A walk along one designed binder for mitochondrial CCA tRNA nucleotidyltransferase 1

The target is mitochondrial CCA tRNA nucleotidyltransferase 1, the enzyme that adds the CCA ending to tRNAs; the stretch used here may be only one domain of it. Every structure and every binding outcome below is computed, and nothing has been measured.

Target sequence: MILGLPVNGSLEELKRVWKNAQHRNPKPMTILSALFRGPDDVNKLDLRVKISREEKNLGLFLVKHRRDLRKADDEADSLKPFRDYIIDSREPDVQSRICELLKYQGEEQLLAEMEKWSIPRFPVSGHDLRKMGITSGKEIGAILQTLRDLWKKSGYQIDKDELLKDVKNL

Starting binder sequence: MSDAAKQFVDFLRRLFKRIPPSDPEDKKAFEEMAKELEEEFRKAADSGDEELFEVFLKFLAVLKEFVLK

Co-folded model of the target and the binder:
């Protein structure tokens, strides 16, 4: 033990992340996050040092997802869990955080694919449903979620007209 | 030293400027330790991964002592 720290736990994660990411232009927080045990460590750092909002959001994201948000082994598109996450979040910075997660995990090929990926736009809005006579906000929200799930399942390929065909049967 | 190592050192410098305790003796000790870590990191970045990991371990000890616990 050095300085009272357990050597084999934090050092192994740090080793892995440094080897995975060092040649892929990682943000410093991506490397530092290897030392964090959980979200409390990110919050303690922010409380003491007042890191930027972007740095805090990245640290919290990595600690939360580094083990559980992973490539799909049973899909033709290995990136599908990541693409779905980005689409569901509806935030512009989430794709950048997913790229940092891929650096953290050592997914070099998937990182290159994600960096090229343009977020597809979901083609249906509440306005489209209102034009069809659906005026309840709750019903609109439920229908949009159903259509969104179908669109995601298709690999983001179904257009507006195709999605709207079955709305009357709901 | 790689671009990733340079960016990380610059990041550590920024963090360590904002960590020092209010007590003057502790502040001085922290600043001396931070200078030593920065120099060790710079030397280790030219040496290889094993020396970098030793410096990262020292950085973790500082974070645990002054920030995380």
């Amino acid at each position: 033990m050095i300085l009272g720290l357990p050597v084999n736990g934090s050092l192994e994660e740090l080793k892995r992340v440094w080897k995975n990411a060092q040649h892929r232009n990682p943000k410093p927080m991506t490397i530092l996050s290897a030392l964090f045990r959980g979200p409390d460590d990110v919050n303690k750092l922010d409380l003491r040092v007042k890191i930027s909002r972007e740095e805090k959001n990245l640290g919290l994201f990595l600690v939360k997802h580094r083990r559980d948000l992973r490539k799909a082994d049973d899909e033709a598109d290995s990136l599908k869990p990541f693409r779905d996450y980005i689409i569901d979040s509806r935030e512009p910075d989430v794709q950048s955080r997913i790229c940092e997660l891929l650096k953290y995990q050592g997914e070099e090929q998937l990182l290159a694919e994600m960096e090229k990926w343009s977020i597809p736009r979901f083609p249906v809005s509440g306005h489209d449903l209102r034009k069809m006579g659906i005026t309840s906000g709750k019903e609109i929200g439920a229908i949009l979620q159903t259509l969104r799930d179908l669109w995601k399942k298709s690999g983001y390929q179904i257009d507006k007209d195709e999605l709207l065909k079955d709305v009357k049967n709901l | 030293m790689s671009d990733a190592a340079k960016q990380f050192v610059d990041f550590l410098r920024r963090l360590f400027k904002r960590i020092p305790p209010s007590d003057p003796e502790d502040k001085k000790a922290f600043e001396e330790m931070a200078k030593e870590l920065e120099e060790e990191f710079r030397k280790a970045a030219d040496s290889g991964d094993e020396e970098l990991f030793e410096v990262f371990l020292k950085f973790l000890a500082v974070l645990k002592e002054f920030v995380l616990k």

The starting design is a 69-residue minibinder made of three helices, and helices 1 and 3 do most of the touching. Along helix 1, the binder's A4 and A5 sit by the target's W18, F8 and F11 rest on a greasy patch formed by the target's P28, I31, M29 and L32, and L15 and R18 reach the target's V49. Helix 3 begins with the binder's E50 in a salt bridge with the target's K15. It continues with F53, F56, L57, L60 and A61 along the target's oily residues from I2 to W18, and ends with F66, V67 and L68 near the target's D41, L45 and R48. In each round below, one or two swaps are made on the best design so far.

The first round makes two swaps in helix 3, F56I and L60V, written F56->I and L60->V. Provided both are present, the binder's predicted hold on the target tightens, so this pair becomes the best design so far. F56 lay against the target's L14 and W18, and I56 has no steady contact there. L60 touched the target's L5 and L35, while V60 touches L14, L32 and L35. Nearby, the binder's M33 now meets the target's L3, and K64 hydrogen-bonds to S10. Perhaps the smaller side chains let the neighbors settle better, but the two swaps cannot be separated.

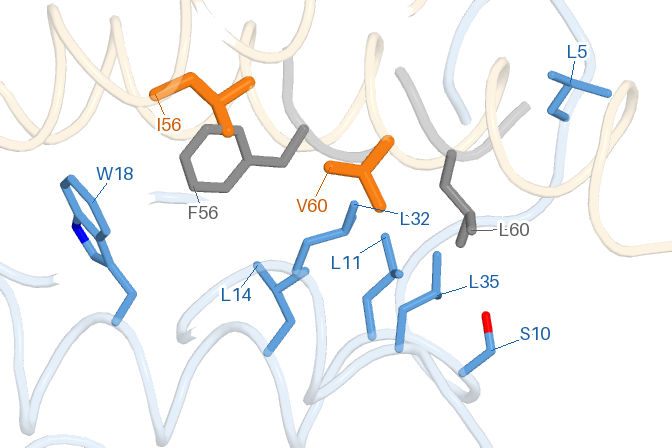
F56->I and L60->V beside the target's L14, W18, L32 and L35, with the old side chains in gray, the new ones in orange and the target's residues in blue. Only one of the repeated predictions is pictured each time, with dashes for its possible hydrogen bonds; a bond that most other predictions lack is treated as absent in the text.

The second round pairs E36->M in helix 2 with V67->T near the end of helix 3. Carrying them, the binder forms a predicted interaction weaker than that of the best design so far, which therefore stays as it was. E36 had rested against the target's L3, and V67 against its L45 and R48; neither replacement keeps a steady contact. The whole binder also shifts in its modelled position, and F53 loses the target's W18. Threonine is more polar than valine, which may suit the spot by L45 less well, though E36->M could share the blame.

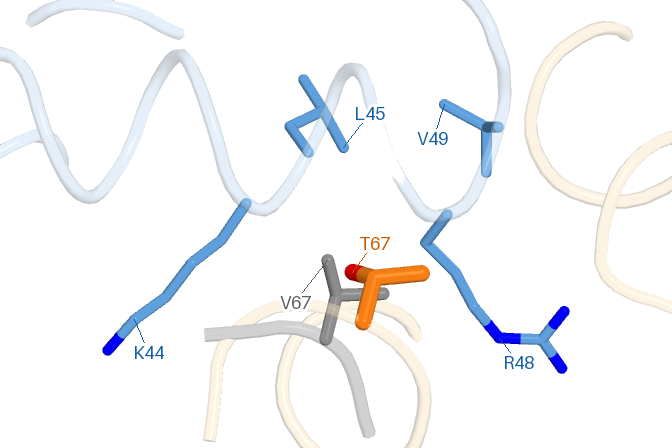
V67->T near the target's K44, L45, R48 and V49.

The third round swaps K27->R in helix 2 and K69->Q in the loop that ends the chain. Applied to the best design so far, the pair is predicted to favor binding, and it is carried forward. Residue 27 has no steady target contact either way. K69 came only faintly near the target's R37 and K44, and Q69 comes faintly near K44 alone. Removing a positive charge close to two positive target residues may ease some repulsion, but contacts this slight make that a tentative reading.

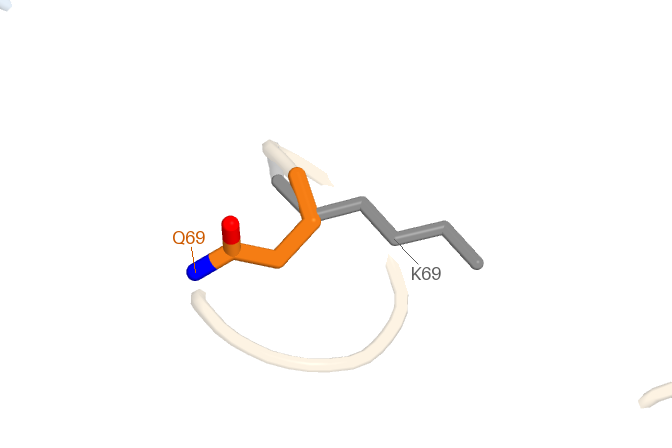
K69->Q at the end of the binder, with no target residue close enough to be drawn.

The fourth round combines A4->P at the start of helix 1 with L68->F in the final loop. Predicted binding of the target deteriorates after these swaps, and the best design so far is kept. A4 touched the target's W18, Q22 and P26; P4 keeps Q22 and P26 but loses W18. L68 lay on the target's L35, F36 and D41, with its backbone hydrogen-bonded to R37. F68 spreads further, onto K44 and L45, but that hydrogen bond is gone. One inference is that the extra greasy contact does not repay the losses, though the pair leaves open which swap matters more.

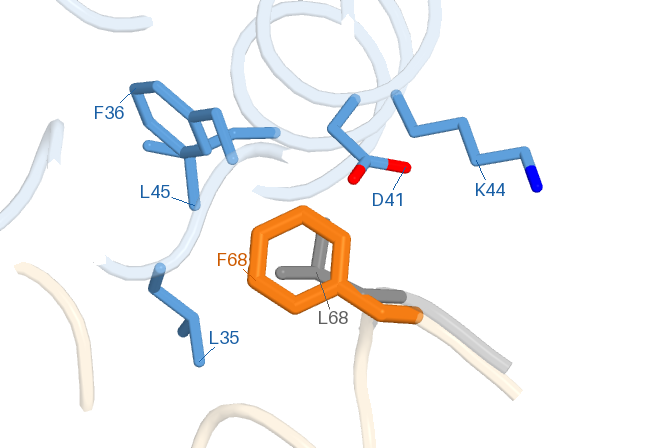
L68->F against the target's L35, F36, D41, K44 and L45.

The fifth round makes a single swap, P20->K, in the loop after helix 1. Within the binder, this change increases its predicted affinity for the target, and the design with K20 becomes the best so far. P20 was only faintly near the target's R48, and K20 has no steady contact at all. Elsewhere, the backbone hydrogen bonds to R48 move from the binder's I19 and F66 to V67. The contacts do not explain the gain.

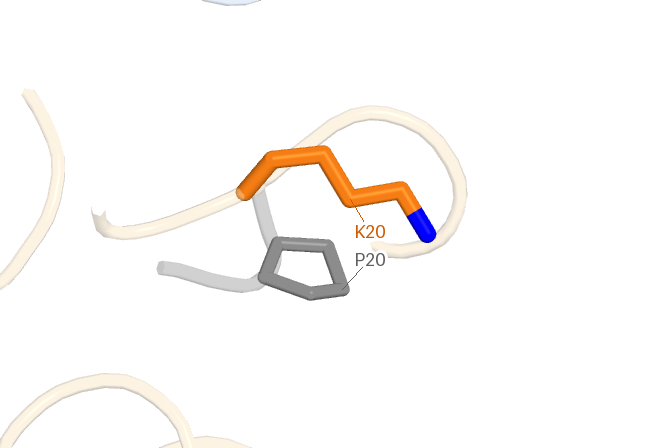
P20->K in the loop after helix 1, with no target residue close enough to be drawn.

The sixth round swaps V62->Y in helix 3. Provided Y62 is present, the binder's predicted hold on the target loosens, so V62 stays. V62 was only lightly near the target's L3 and L5. Y62 rests on both, and its side chain hydrogen-bonds to the backbone of L3. Yet the binder's M33 loses L3, and V67 loses its backbone hydrogen bond to R48. The larger ring may gain its own contacts at its neighbors' expense.

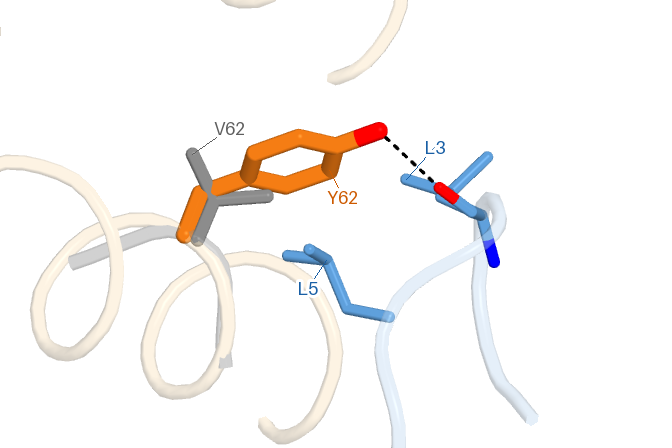
V62->Y beside the target's L3 and L5.

The seventh round returns to the loop at the end of the chain with Q69->E. Carrying it, the binder forms a predicted interaction that about matches that of the best design so far, which is left unchanged. Q69 was faintly near the target's K44 and R48, and E69 is faintly near R48 only. A negative charge might be expected to help beside these positive residues, but no salt bridge forms, which may be why little changes.

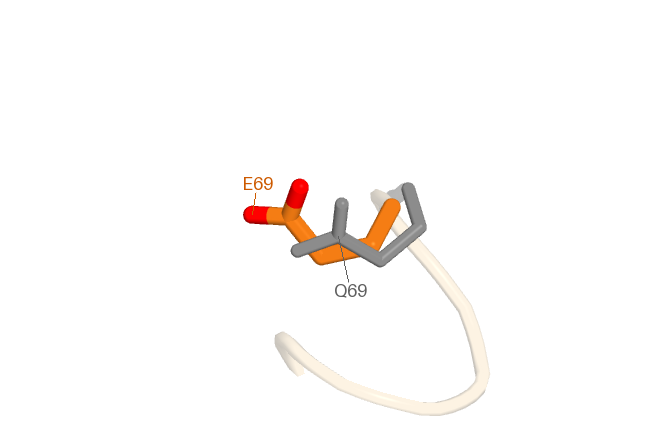
Q69->E at the end of the binder, with no target residue close enough to be drawn.

The eighth round swaps F8->L in the middle of helix 1's contact face. Applied to the best design so far, it is predicted to be about neutral for binding, and F8 is retained. F8 touches the target's W18, P28, I31 and L32; L8 keeps all of these but L32. Leucine is smaller but still greasy, which probably suits this oily patch nearly as well.

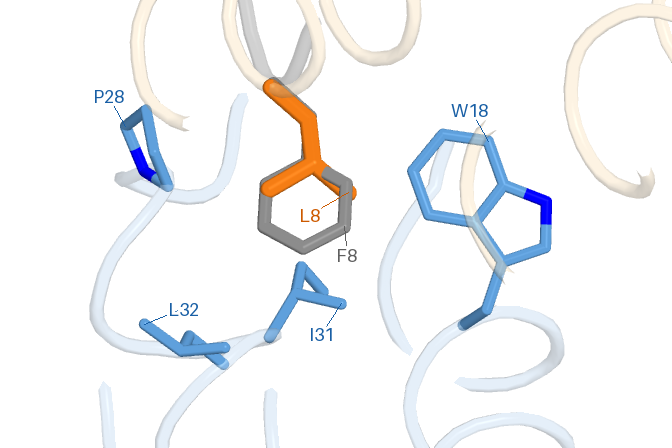
F8->L among the target's W18, P28, I31 and L32.

The ninth round swaps E65->Y in helix 3. Predicted binding of the target remains comparable, and E65 stays in the best design so far. E65 rests against the target's L5, and Y65 touches both L5 and P6. The aromatic ring suits these greasy neighbors, but one added contact seems to be worth little here.

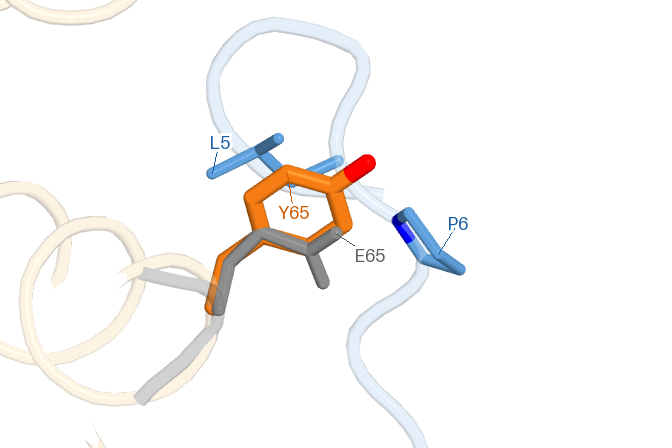
E65->Y beside the target's L5 and P6.

The tenth round joins F8->Y in helix 1 with V67->P in helix 3. Within the binder, the pair sharply decreases its predicted affinity for the target, and the best design so far stands. Y8 keeps P28, I31 and L32 but loses W18. V67 had touched the target's L45, R48 and V49 and made a backbone hydrogen bond to R48; P67 is left with only a faint brush against R48. The whole binder shifts too. Proline fits poorly within helices and limits backbone hydrogen bonding, so it is a likely contributor, though the pair does not prove it.

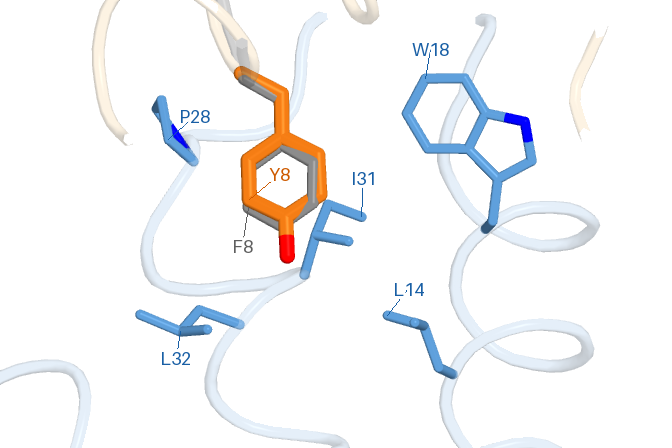
F8->Y among the target's L14, W18, P28, I31 and L32.

The eleventh round makes two swaps in helix 1, A4->S and R14->N. Provided both are present, the binder's predicted hold on the target loosens, and neither is kept. The side chain of S4 hydrogen-bonds to the backbone of the target's Q22 and still touches P26, but the contact with W18 is gone. R14 formed a salt bridge with the target's E55, and N14 has no steady contact. Asparagine carries no charge to replace that bridge, a plausible part of the loss, though A4->S may matter as well.

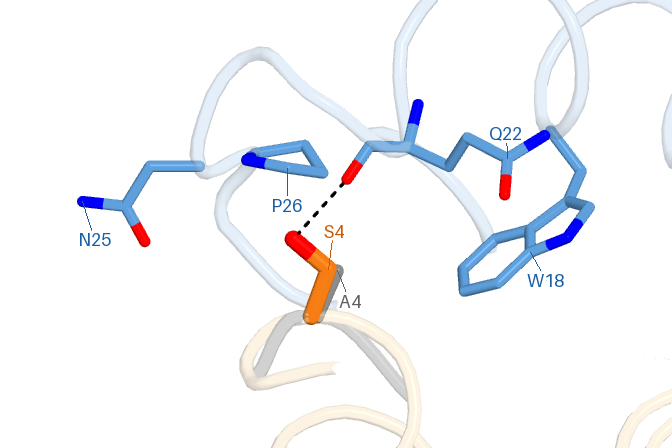
A4->S near the target's W18, Q22, N25 and P26.

The twelfth round tests V67->E alone. Carrying it, the binder forms a predicted interaction far weaker than that of the best design so far, so V67 remains. E67 keeps the backbone hydrogen bond to the target's R48 and still touches that residue, but it loses L45 and V49. A charged side chain is probably a poor replacement for a greasy one beside L45 and V49, even with R48 close by.

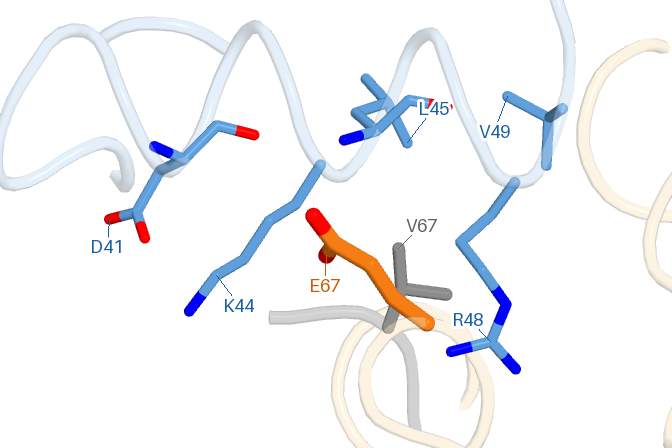
V67->E near the target's D41, K44, L45, R48 and V49.

The thirteenth round swaps A61->L in helix 3. Applied to the best design so far, it is predicted to be about neutral for binding, and A61 is kept. A61 is only lightly near the target's L5 and V7, while L61 rests on L11. Meanwhile, the binder's M33 loses L3 and K58 loses I2. The new greasy contact may simply offset those losses.

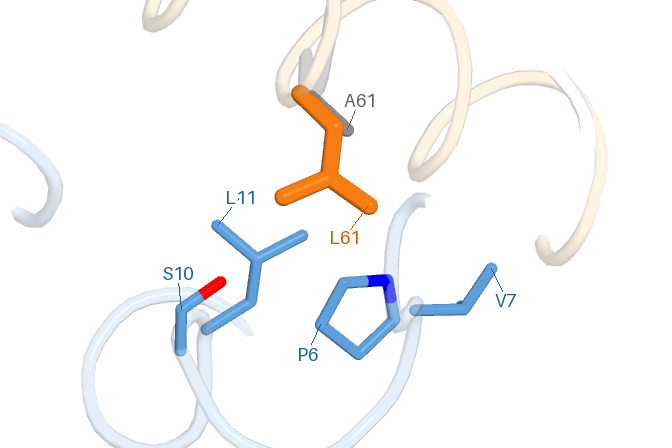
A61->L near the target's P6, V7, S10 and L11.

The fourteenth round pairs F53->M with K64->A, both in helix 3. Predicted binding of the target remains comparable after the swaps, and the best design so far does not change. F53 touches the target's L14, K15 and W18, whereas M53 keeps only W18. K64 hydrogen-bonds to S10 and rests on L35; A64 merely grazes L35. The contacts do not explain why these losses cost so little, and one swap could be masking the other.

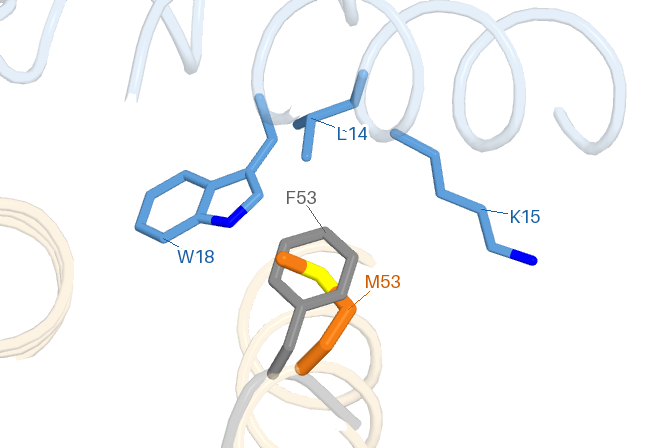
F53->M beside the target's L14, K15 and W18.

The fifteenth round swaps Q69->N in the final loop. Within the binder, the change does not noticeably alter its predicted affinity for the target, and Q69 stays. Q69 was faintly near the target's K44 and R48. N69 makes a backbone hydrogen bond to R48, and its neighbor L68 makes one to K44. Since both side chains are polar and uncharged, a small effect is unsurprising.

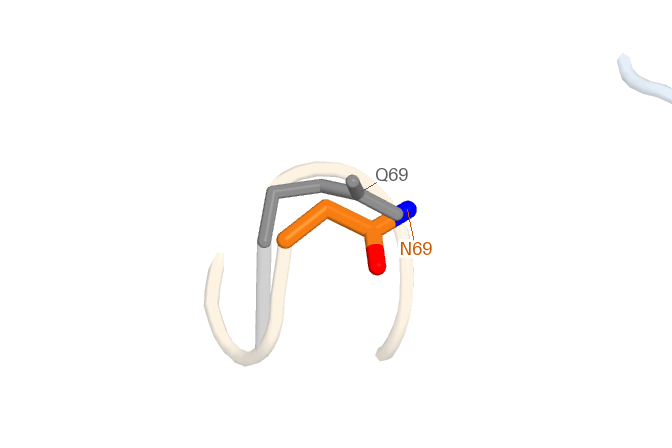
Q69->N at the end of the binder, with no target residue close enough to be drawn.

The sixteenth round joins Q7->A and F8->D in helix 1. Provided both are present, the binder's predicted hold on the target loosens greatly, and the best design so far is unchanged. Q7 was only faintly near the target's N25, P26 and P28, and A7 is faintly near P28 alone. F8 sat firmly on W18, P28, I31 and L32, while D8 only grazes the first three. A negative charge is a poor match for that oily patch, which probably accounts for much of the loss, although Q7->A is present too.

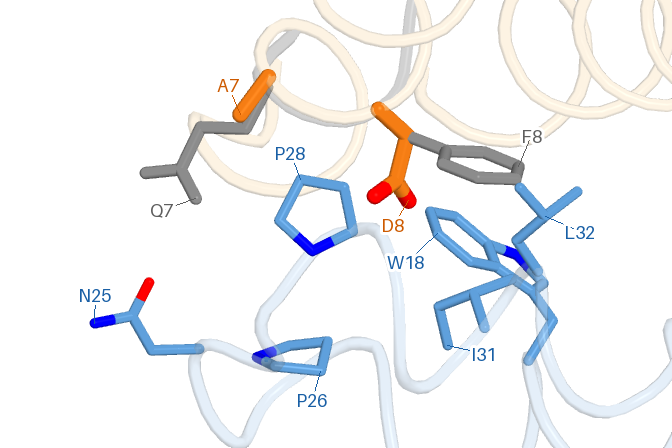
Q7->A and F8->D near the target's W18, N25, P26, P28, I31 and L32.

The overall best is therefore the design reached in the fifth round, carrying F56->I, L60->V, K27->R, K69->Q and P20->K. It is predicted to bind far better than the starting design, and its modelled position on the target is a confident one.

Best binder sequence: MSDAAKQFVDFLRRLFKRIKPSDPEDRKAFEEMAKELEEEFRKAADSGDEELFEVILKFVAVLKEFVLQ

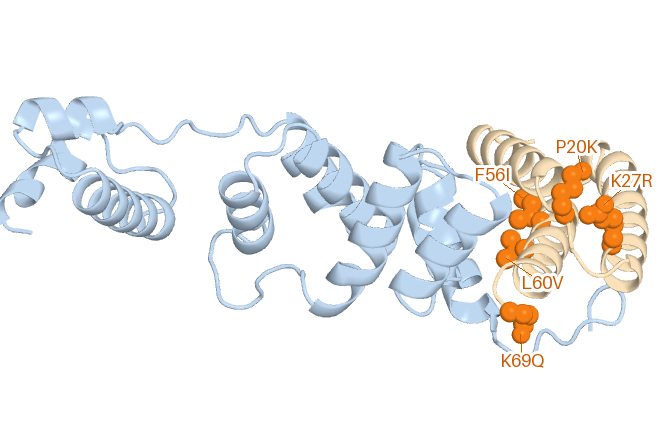
The whole final complex, with the target in pale blue, the binder in pale orange and the side chains that differ from the start as orange spheres.

What does this target want from a binder? The predictions favor a greasy face on helix 1. Position 8 should be large and oily to cover the target's W18, P28, I31 and L32: phenylalanine and leucine fare alike, while tyrosine and aspartate appear only in pairs that lose badly. Position 4 seems to suit a small alanine by W18, as proline and serine both lose that contact, though each was tried with a second swap. Keeping R14 to pair with the target's E55 looks sensible, with the same caution.

On helix 3, position 67 matters most clearly. Valine suits the target's L45, R48 and V49; glutamate alone is predicted to be very costly, and threonine and proline also fall in losing pairs. Valine at position 60 belongs to a favorable pair, and position 62 is better left as valine than filled with tyrosine. Positions 61 and 65 tolerate a change in size or character, and position 53 accepts methionine, at least alongside K64->A.

Near the target's positive R37, K44 and R48, position 69 does equally well with glutamine, glutamate or asparagine, and leaving lysine there may be less favorable. Lysine at position 20 is predicted to help, for reasons the contacts do not show. Above all, the predictions advise against putting charge into the greasy contacts, and against assuming that a new contact will pay for those it displaces.